The binder covers a mixed surface on a DUF1840 domain-containing protein from Photobacterium: strands near the start of the chain, short helical stretches, and a long loop rich in acidic residues.

Target: MLITFHSKGSSDITMFGDIAQQLIHMMGFCETVPGAIREEDIAQALTNLKDDITKAKQETKQDDMTADSSLESNPLDADLDDDEFEPEICLSVRAMPLITLLESALNEKSYVMWE

Starting binder, an 87-residue minibinder: SDEEIVLKILKKLVKKVKNGKEPEALEYLEYYTTALLNQFNMETVLFALKVVLEEFKDELSEEIRKIFEKIIREIEETIERKRKRRN

The predicted pose of the binder on its target:
């Protein structure tokens, strides 16, 4: 199942359901579909998500708090023909589109929903 | 056409994953399929996935074919779910 996140002023973000529900849980919310986060809860959700992602990286890679890899804003811009191109697709990379959407929602003072 | 663009990208992905191992192949395919789904119509991406799977099925391990089938099934289920919610 795919889950799509919506916020006013942002493009929709679609994810596979298992990763999307994992990230919703990390934000501190019920993984039910559909669902929503009120405007007043966005800041806490974003903080919870970033903290949980950081803890997950430390448990698997010990310590890499300053070595955040450069993330593509659009993965399709990457040169897939380059055999030396091997992006590390960890939880933080997969979460970045949702983090960006949440940051935009915080700035626009908008709620976020998913379906 | 969008179908030609998506097919071209997916063929490149297949060539990168056909010699890969399951954990990395799944993450790789899901990541780039997600990127395609966020840029192209879901039905277009689904069609292209089916075409590429059929074209390359003899070159892919059973393990990689099952990953493609899983992704296709999840997209199909989502299209069906969204269709039921529309009048």
């Amino acid at each position: 199942m795919l889950i799509t996140f919506h916020s006013k002023g942002s493009s929709d973000i679609t994810m596979f359901g298992d990763i999307a529900q994992q990230l919703i849980h990390m934000m501190g919310f019920c993984e039910t579909v559909p669902g929503a986060i009120r405007e007043e809860d966005i800041a806490q959700a974003l903080t919870n998500l970033k903290d949980d992602i950081t803890k997950a990286k430390q448990e698997t890679k010990q310590d890499d708090m300053t070595a955040d890899s450069s993330l593509e804003s659009n993965p399709l811009d990457a040169d897939l023909d380059d055999d030396e191109f091997e992006p590390e697709i960890c939880l933080s990379v997969r979460a970045m589109p949702l983090i960006t959407l949440l940051e935009s929602a915080l700035n626009e003072k908008s709620y976020v929903m998913w379906e | 056409s969008d179908e030609e663009i998506v097919l071209k990208i997916l063929k490149k992905l297949v060539k990168k994953v056909k010699n890969g191992k399951e954990p990395e192949a799944l993450e790789y395919l899901e990541y780039y399929t997600t990127a395609l789904l966020n840029q192209f119509n879901m039905e277009t991406v689904l069609f292209a996935l089916k075409v590429v799977l059929e074209e390359f099925k003899d070159e892919l391990s059973e393990e990689i074919r099952k990953i493609f089938e899983k992704i296709i099934r999840e997209i199909e289920e989502t299209i069906e779910r969204k269709r039921k919610r529309r009048n």

The binder's helix 1 lies against the target's loop around L80, helix 2 crosses the middle of the site, and helix 4 runs past target M1, L2 and F16. Every complex here is modeled, so structures and binding outcomes are predictions rather than measurements. Each variant changes the current lead, initially the starting binder. Residues are the binder's unless marked as the target's.

## Variant 1

Would K12R/A35S/I75V tighten or loosen the modeled grip?

Result: Loosen it.

On helix 1, R12 keeps lysine's salt bridge to target D81 but no longer packs on target L80. On helix 2, A35 rested on target P75 and L76, whereas polar serine only grazes L76. V75, on helix 4, gains packing on target L2, apparently too little to compensate.

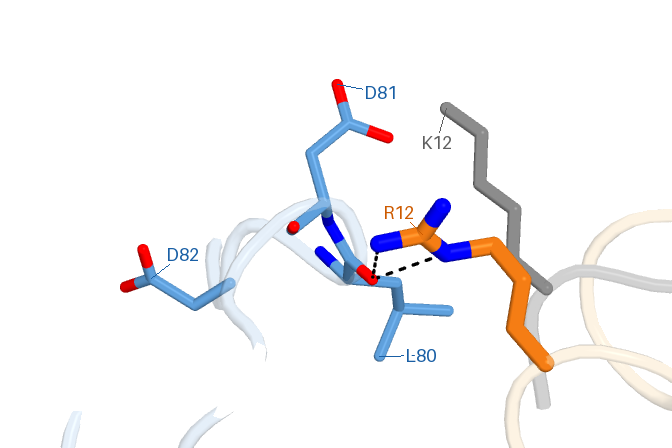
K12R near target L80, D81 and D82, with the old side chain gray, the new one orange and target residues blue. Each close-up shows one of several predicted models, with close polar atoms joined by dashes; only those that persist from model to model count as bonds in the text.

## Variant 2

Is E24L/E27R a predicted gain, a loss, or neutral?

Result: A gain, and the new lead.

Neither helix 2 position makes firm contact before or after, though R27 brushes target E88 and I89. Removing two negative charges may suit the acidic loop. Nearby, Y28 gains a hydrogen bond to the backbone of target P87.

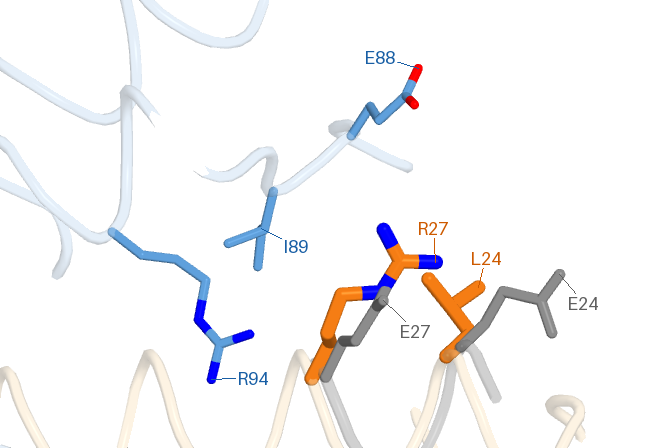
E27R and E24L with target E88, I89 and R94.

## Variant 3

Is N38D/I71L expected to improve binding, or is it a liability?

Result: It's a liability.

N38, on helix 2, hydrogen-bonds to the backbone of target T14. Aspartate lacks the amide's hydrogen-bond donor and loses that link, a plausible cause. On helix 4, L71 packs on target F16 as isoleucine did.

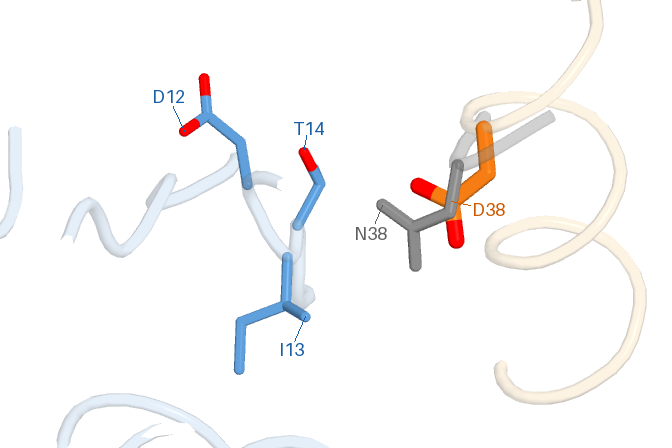
N38D beside target D12, I13 and T14.

## Variant 4

Should we expect R27K/Y28R/A35E to bind less well than the current lead?

Result: Yes, weaker binding is predicted.

K27 packs on target I89, but R28 trades tyrosine's backbone bond and packing at target P87 and I89 for a salt bridge to target E86. E35 loses target P75 and puts a charge against target L76, probably a poor match.

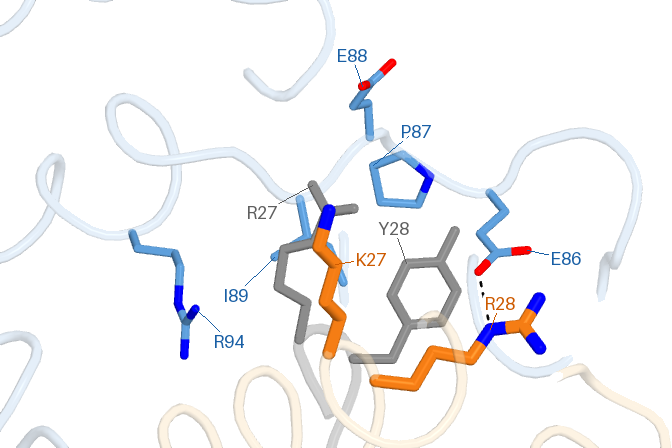
Y28R and R27K near target E86, P87, E88 and I89.

## Variant 5

Does Y31E/R81Y strengthen or weaken the predicted hold?

Result: It weakens it sharply.

Y31, on helix 2, packs on target P75, I89 and V93 and bonds to the backbone of target L71. Of these, glutamate keeps only I89, while reaching target R94. On helix 4, Y81 stays on target M1 but drops arginine's bond to target L2. Either loss could matter.

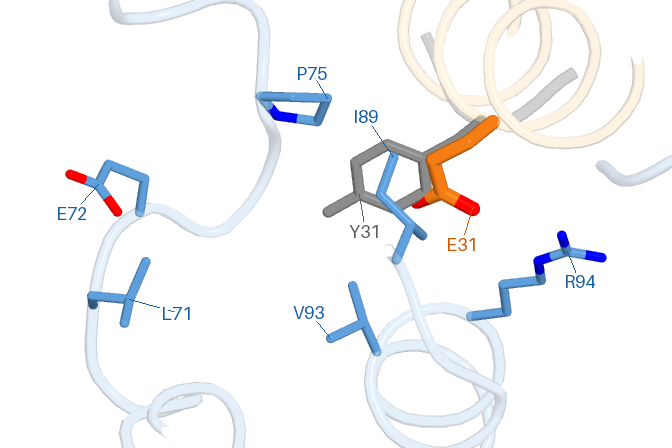
Y31E among target L71, P75, I89, V93 and R94.

## Variant 6

Gain, loss or neutral: what is predicted for L13E/E74Q?

Result: A loss.

L13, on helix 1, grazed target L80; glutamate makes no lasting contact and may be repelled by the acidic loop. On helix 4, Q74 swaps packing and a backbone bond at target M1 for packing on target F16. The binder shifts, and K12 loses target L80 and D81.

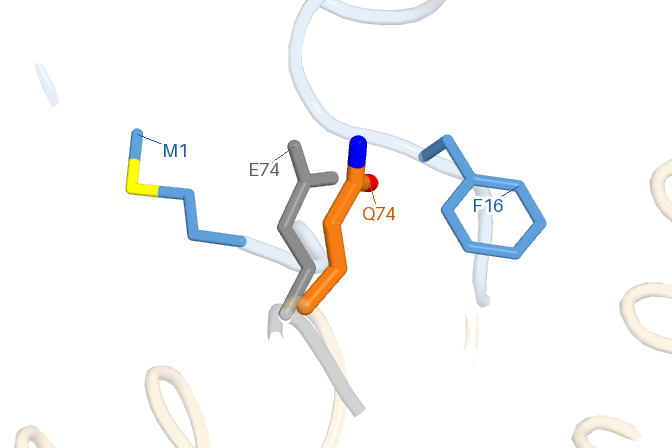
E74Q with target M1 and F16.

## Variant 7

Does L13D/E30D help or hurt computed binding?

Result: It hurts.

On helix 2, D30 preserves the packing on target F16 and the salt bridge to target R94. D13 loses target L80, the binder shifts, and K12 again lets go, making an acid at 13 the likelier culprit.

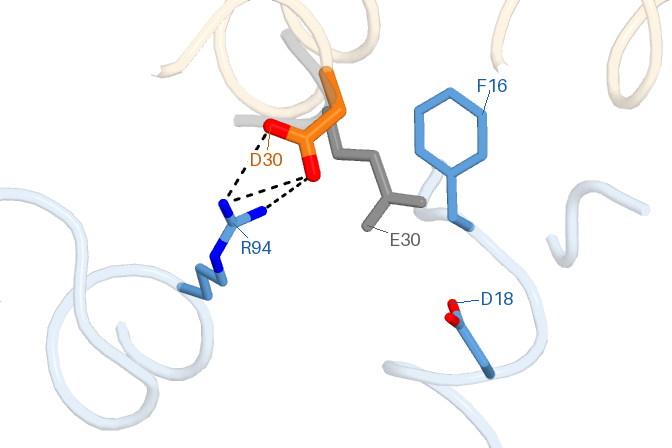
E30D beside target F16, D18 and R94.

## Variant 8

Is Y31K/A35I likely to bind more weakly than the current lead?

Result: Yes, far weaker binding is predicted.

Both positions lose steady contact, including their shared packing on target P75, and the binder moves. Lysine probably cannot replace the broad ring, and branched isoleucine may crowd the space alanine fitted.

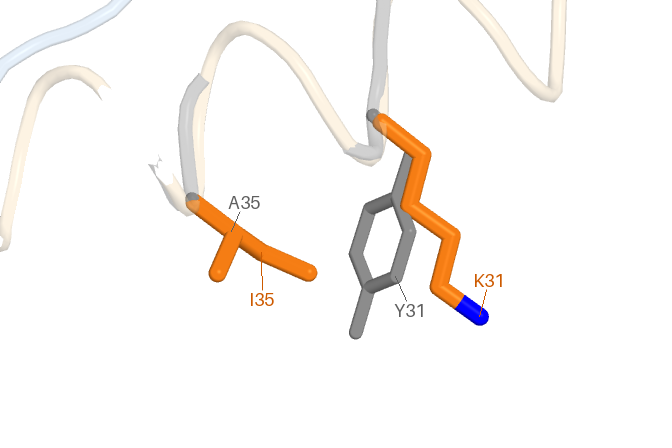
Y31K and A35I, with the old binder laid onto the new pose and no target residue close enough to draw.

## Variant 9

Would R27E/Y28R/T34S make the modeled grip tighter or looser?

Result: Looser.

E27 returns negative charge to the acidic loop's edge. R28 pairs with target E86 and keeps target I89, but loses target P87. On helix 2, S34 skims target T14, M15 and F16 just as threonine did, so suspicion falls on the other two.

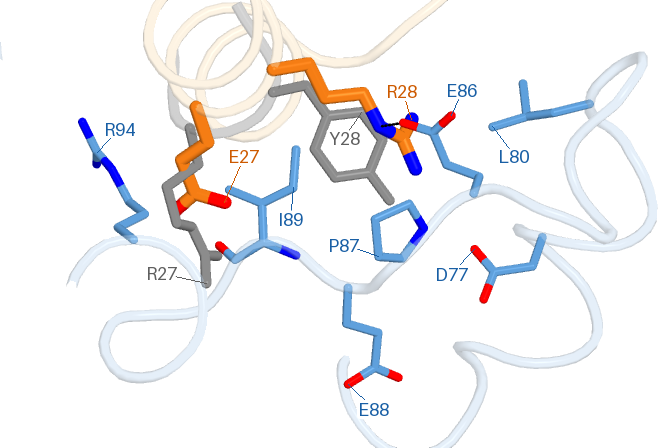
Y28R and R27E near target E86, P87, I89 and R94.

## Variant 10

Does I9L/Y31I count as a predicted gain, a loss, or neither?

Result: A large loss.

On helix 1, L9 loses isoleucine's packing on target L76. I31 retains only target I89 of tyrosine's partners, suggesting that being hydrophobic is not enough without the ring's reach.

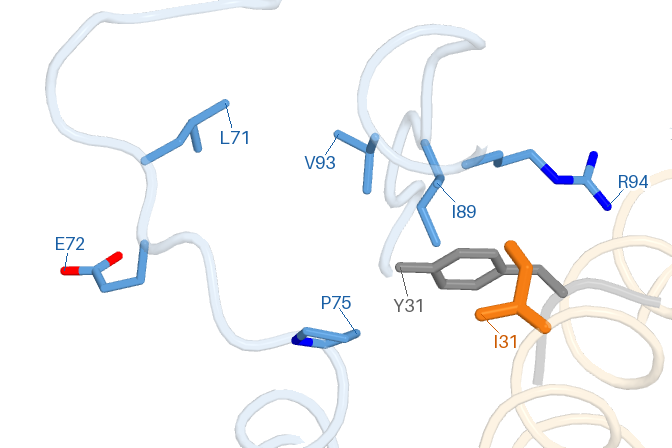
Y31I among target L71, P75, I89 and V93.

## Variant 11

Is Y28R/Q39A a predicted improvement or a liability?

Result: Neither; it's neutral, and the lead stays.

R28 again exchanges target P87 and I89 for a salt bridge to target E86. On helix 2, A39 gives up glutamine's hydrogen bond to target N74 and most contact with target L76. The new charge pair may offset these losses, or they may matter little.

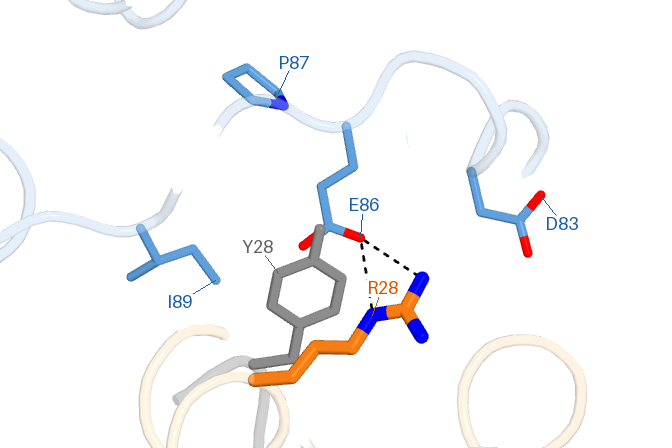
Y28R with target D83, E86, P87 and I89.

## Variant 12

Would one anticipate weaker binding from A35F/R86N?

Result: Yes, that is the prediction.

Position 86, on helix 4, has no steady contact either way. F35 keeps target P75 but loses target L76, and Y28 and Q39 lose hydrogen bonds. The ring is probably too bulky here.

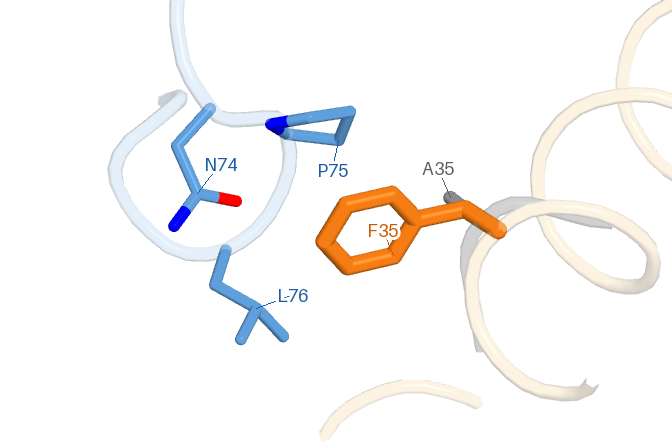
A35F against target N74, P75 and L76.

## Variant 13

Does E30L/Y32F tighten or loosen the computed grip?

Result: Likely neither, so the lead stays.

L30 still packs on target F16, shedding both the attraction to target R94 and the repulsion from target D18, which may cancel. On helix 2, F32 keeps target L80 and trades target P75 for L71 and A78, so the hydroxyl looks dispensable.

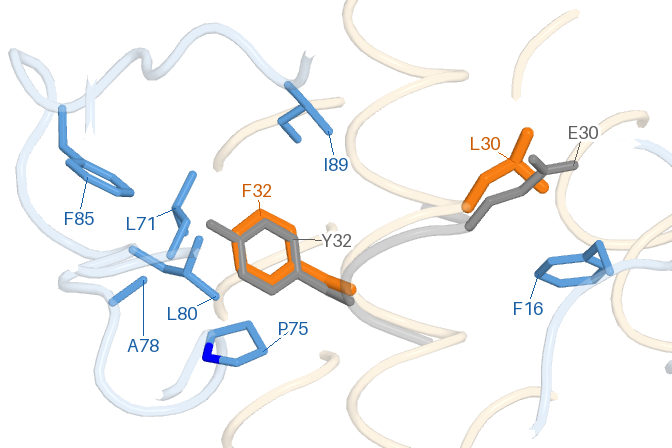
Y32F and E30L with target F16, L71, P75, A78 and L80.

## Variant 14

How does the prediction label L13Y/K16L: gain, loss or neutral?

Result: Loss.

K16, on helix 1, packed on target L80 and F85 and bonded to the backbone of target D82 and F85. Leucine cannot donate those side-chain bonds, and neither it nor Y13 holds the target. K12's salt bridge also disappears.

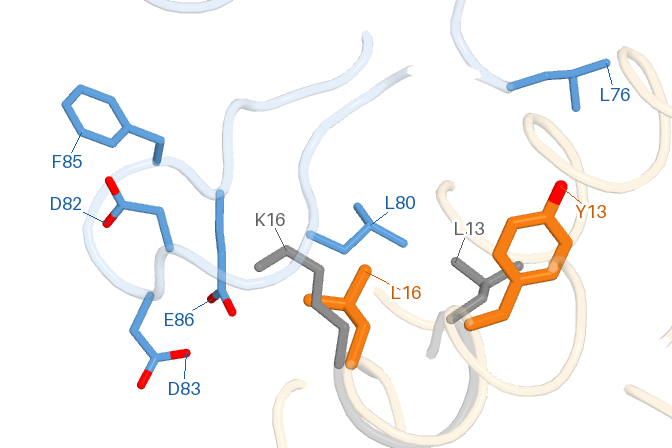
K16L and L13Y near target L80, D82 and F85.

## Variant 15

Should I5V/G20F/K82R improve modeled binding or set it back?

Result: It improves binding and becomes the lead.

Position 5, on helix 1, stays clear of the target, and R82, on helix 4, keeps lysine's hydrogen bond to target T4. In the loop after helix 1, F20 packs on target E86 where glycine offered nothing. That added surface may explain the gain, though it is not tested alone.

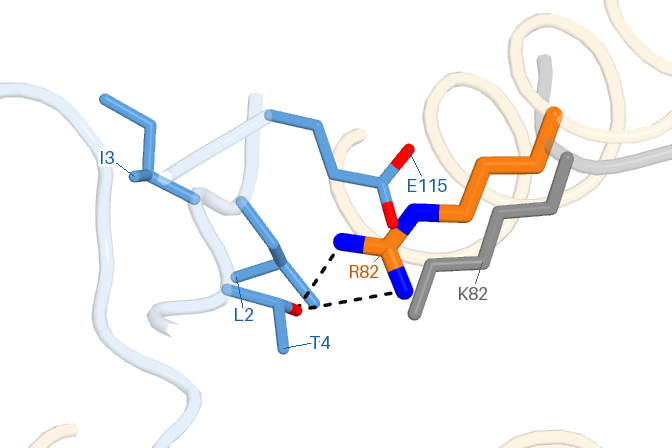
K82R beside target L2, T4 and E115.

## Variant 16

Is R27Q/L37V expected to bind less well than the current lead?

Result: No, better binding is predicted, and both changes carry forward.

Q27 keeps arginine's packing on target I89, adds target E88, and hydrogen-bonds to the I89 backbone, a job that suits an amide. On helix 2, the smaller V37 leaves target L2 but keeps target T14. K16 gains a salt bridge to target E86, so the benefit may be shared.

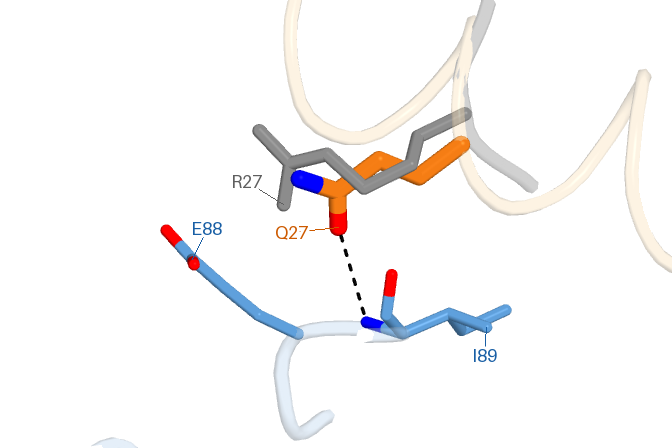
R27Q with target E88 and I89.

## Variant 17

Would T34S/Q39R firm up or relax the predicted grip?

Result: Probably neither; the lead is unchanged.

Lacking threonine's methyl, S34 keeps target F16 but loses target M15. R39 only brushes target L76, where glutamine packed. Both positions seem fairly tolerant.

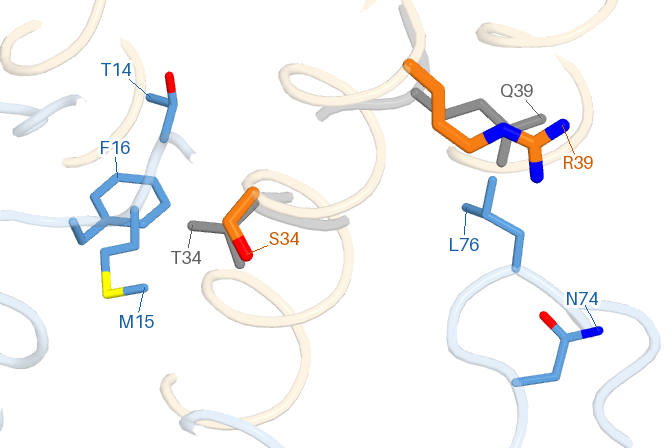
T34S and Q39R near target M15, F16 and L76.

## Variant 18

Is Y28R/E74D a computed gain, a loss, or neutral?

Result: A large loss.

R28 keeps tyrosine's links to target P87 and I89 and adds a salt bridge to target E86. The shorter D74 still holds target M1 and F16. Elsewhere, T34, N38 and M42 lose packing on the target's strands, but the changed residues' own contacts do not explain so steep a drop.

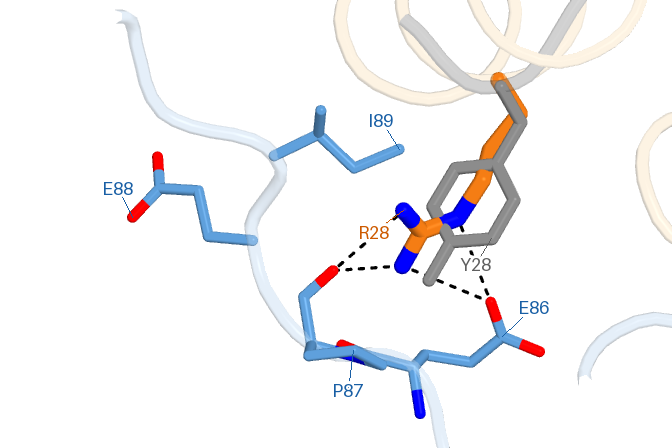
Y28R beside target E86, P87, E88 and I89.

## What this target wants

The best design is variant 16, carrying I5V/G20F/E24L/E27Q/L37V/K82R. It is predicted to bind far better than the start, with a confidently modeled interface.

Final binder: SDEEVVLKILKKLVKKVKNFKEPLALQYLEYYTTALVNQFNMETVLFALKVVLEEFKDELSEEIRKIFEKIIREIEETIERRRKRRN

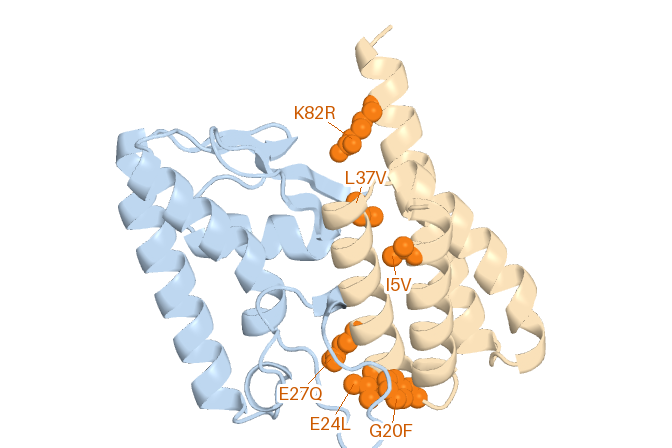
The final complex, with the target pale blue, the binder pale orange, and side chains that differ from the start as orange spheres.

Changes always came in groups, so preferences for single positions are inferences. At the center, the predictions favor tyrosine at 31, spanning target P75, I89 and V93, and small, nonpolar alanine at 35, against target P75 and L76. Every variant replacing Y31 fares far worse, and every one replacing A35 also loses ground.

Along the acidic loop, they favor lysines at 12 and 16, leucine at 13, hydrophobic side chains at 20 and 24, glutamine at 27, tyrosine at 28 and an aromatic ring at 32. On the target's strands, they favor keeping the backbone hydrogen bonds of N38, E74 and R81. Positions 30, 34 and 39 appear more forgiving.

The predictions argue against acids at 13, 27 and 38, and against bulk or polarity at 35. They also discourage arginine at 28, which always finds a salt bridge to target E86 yet never appears in an improved variant.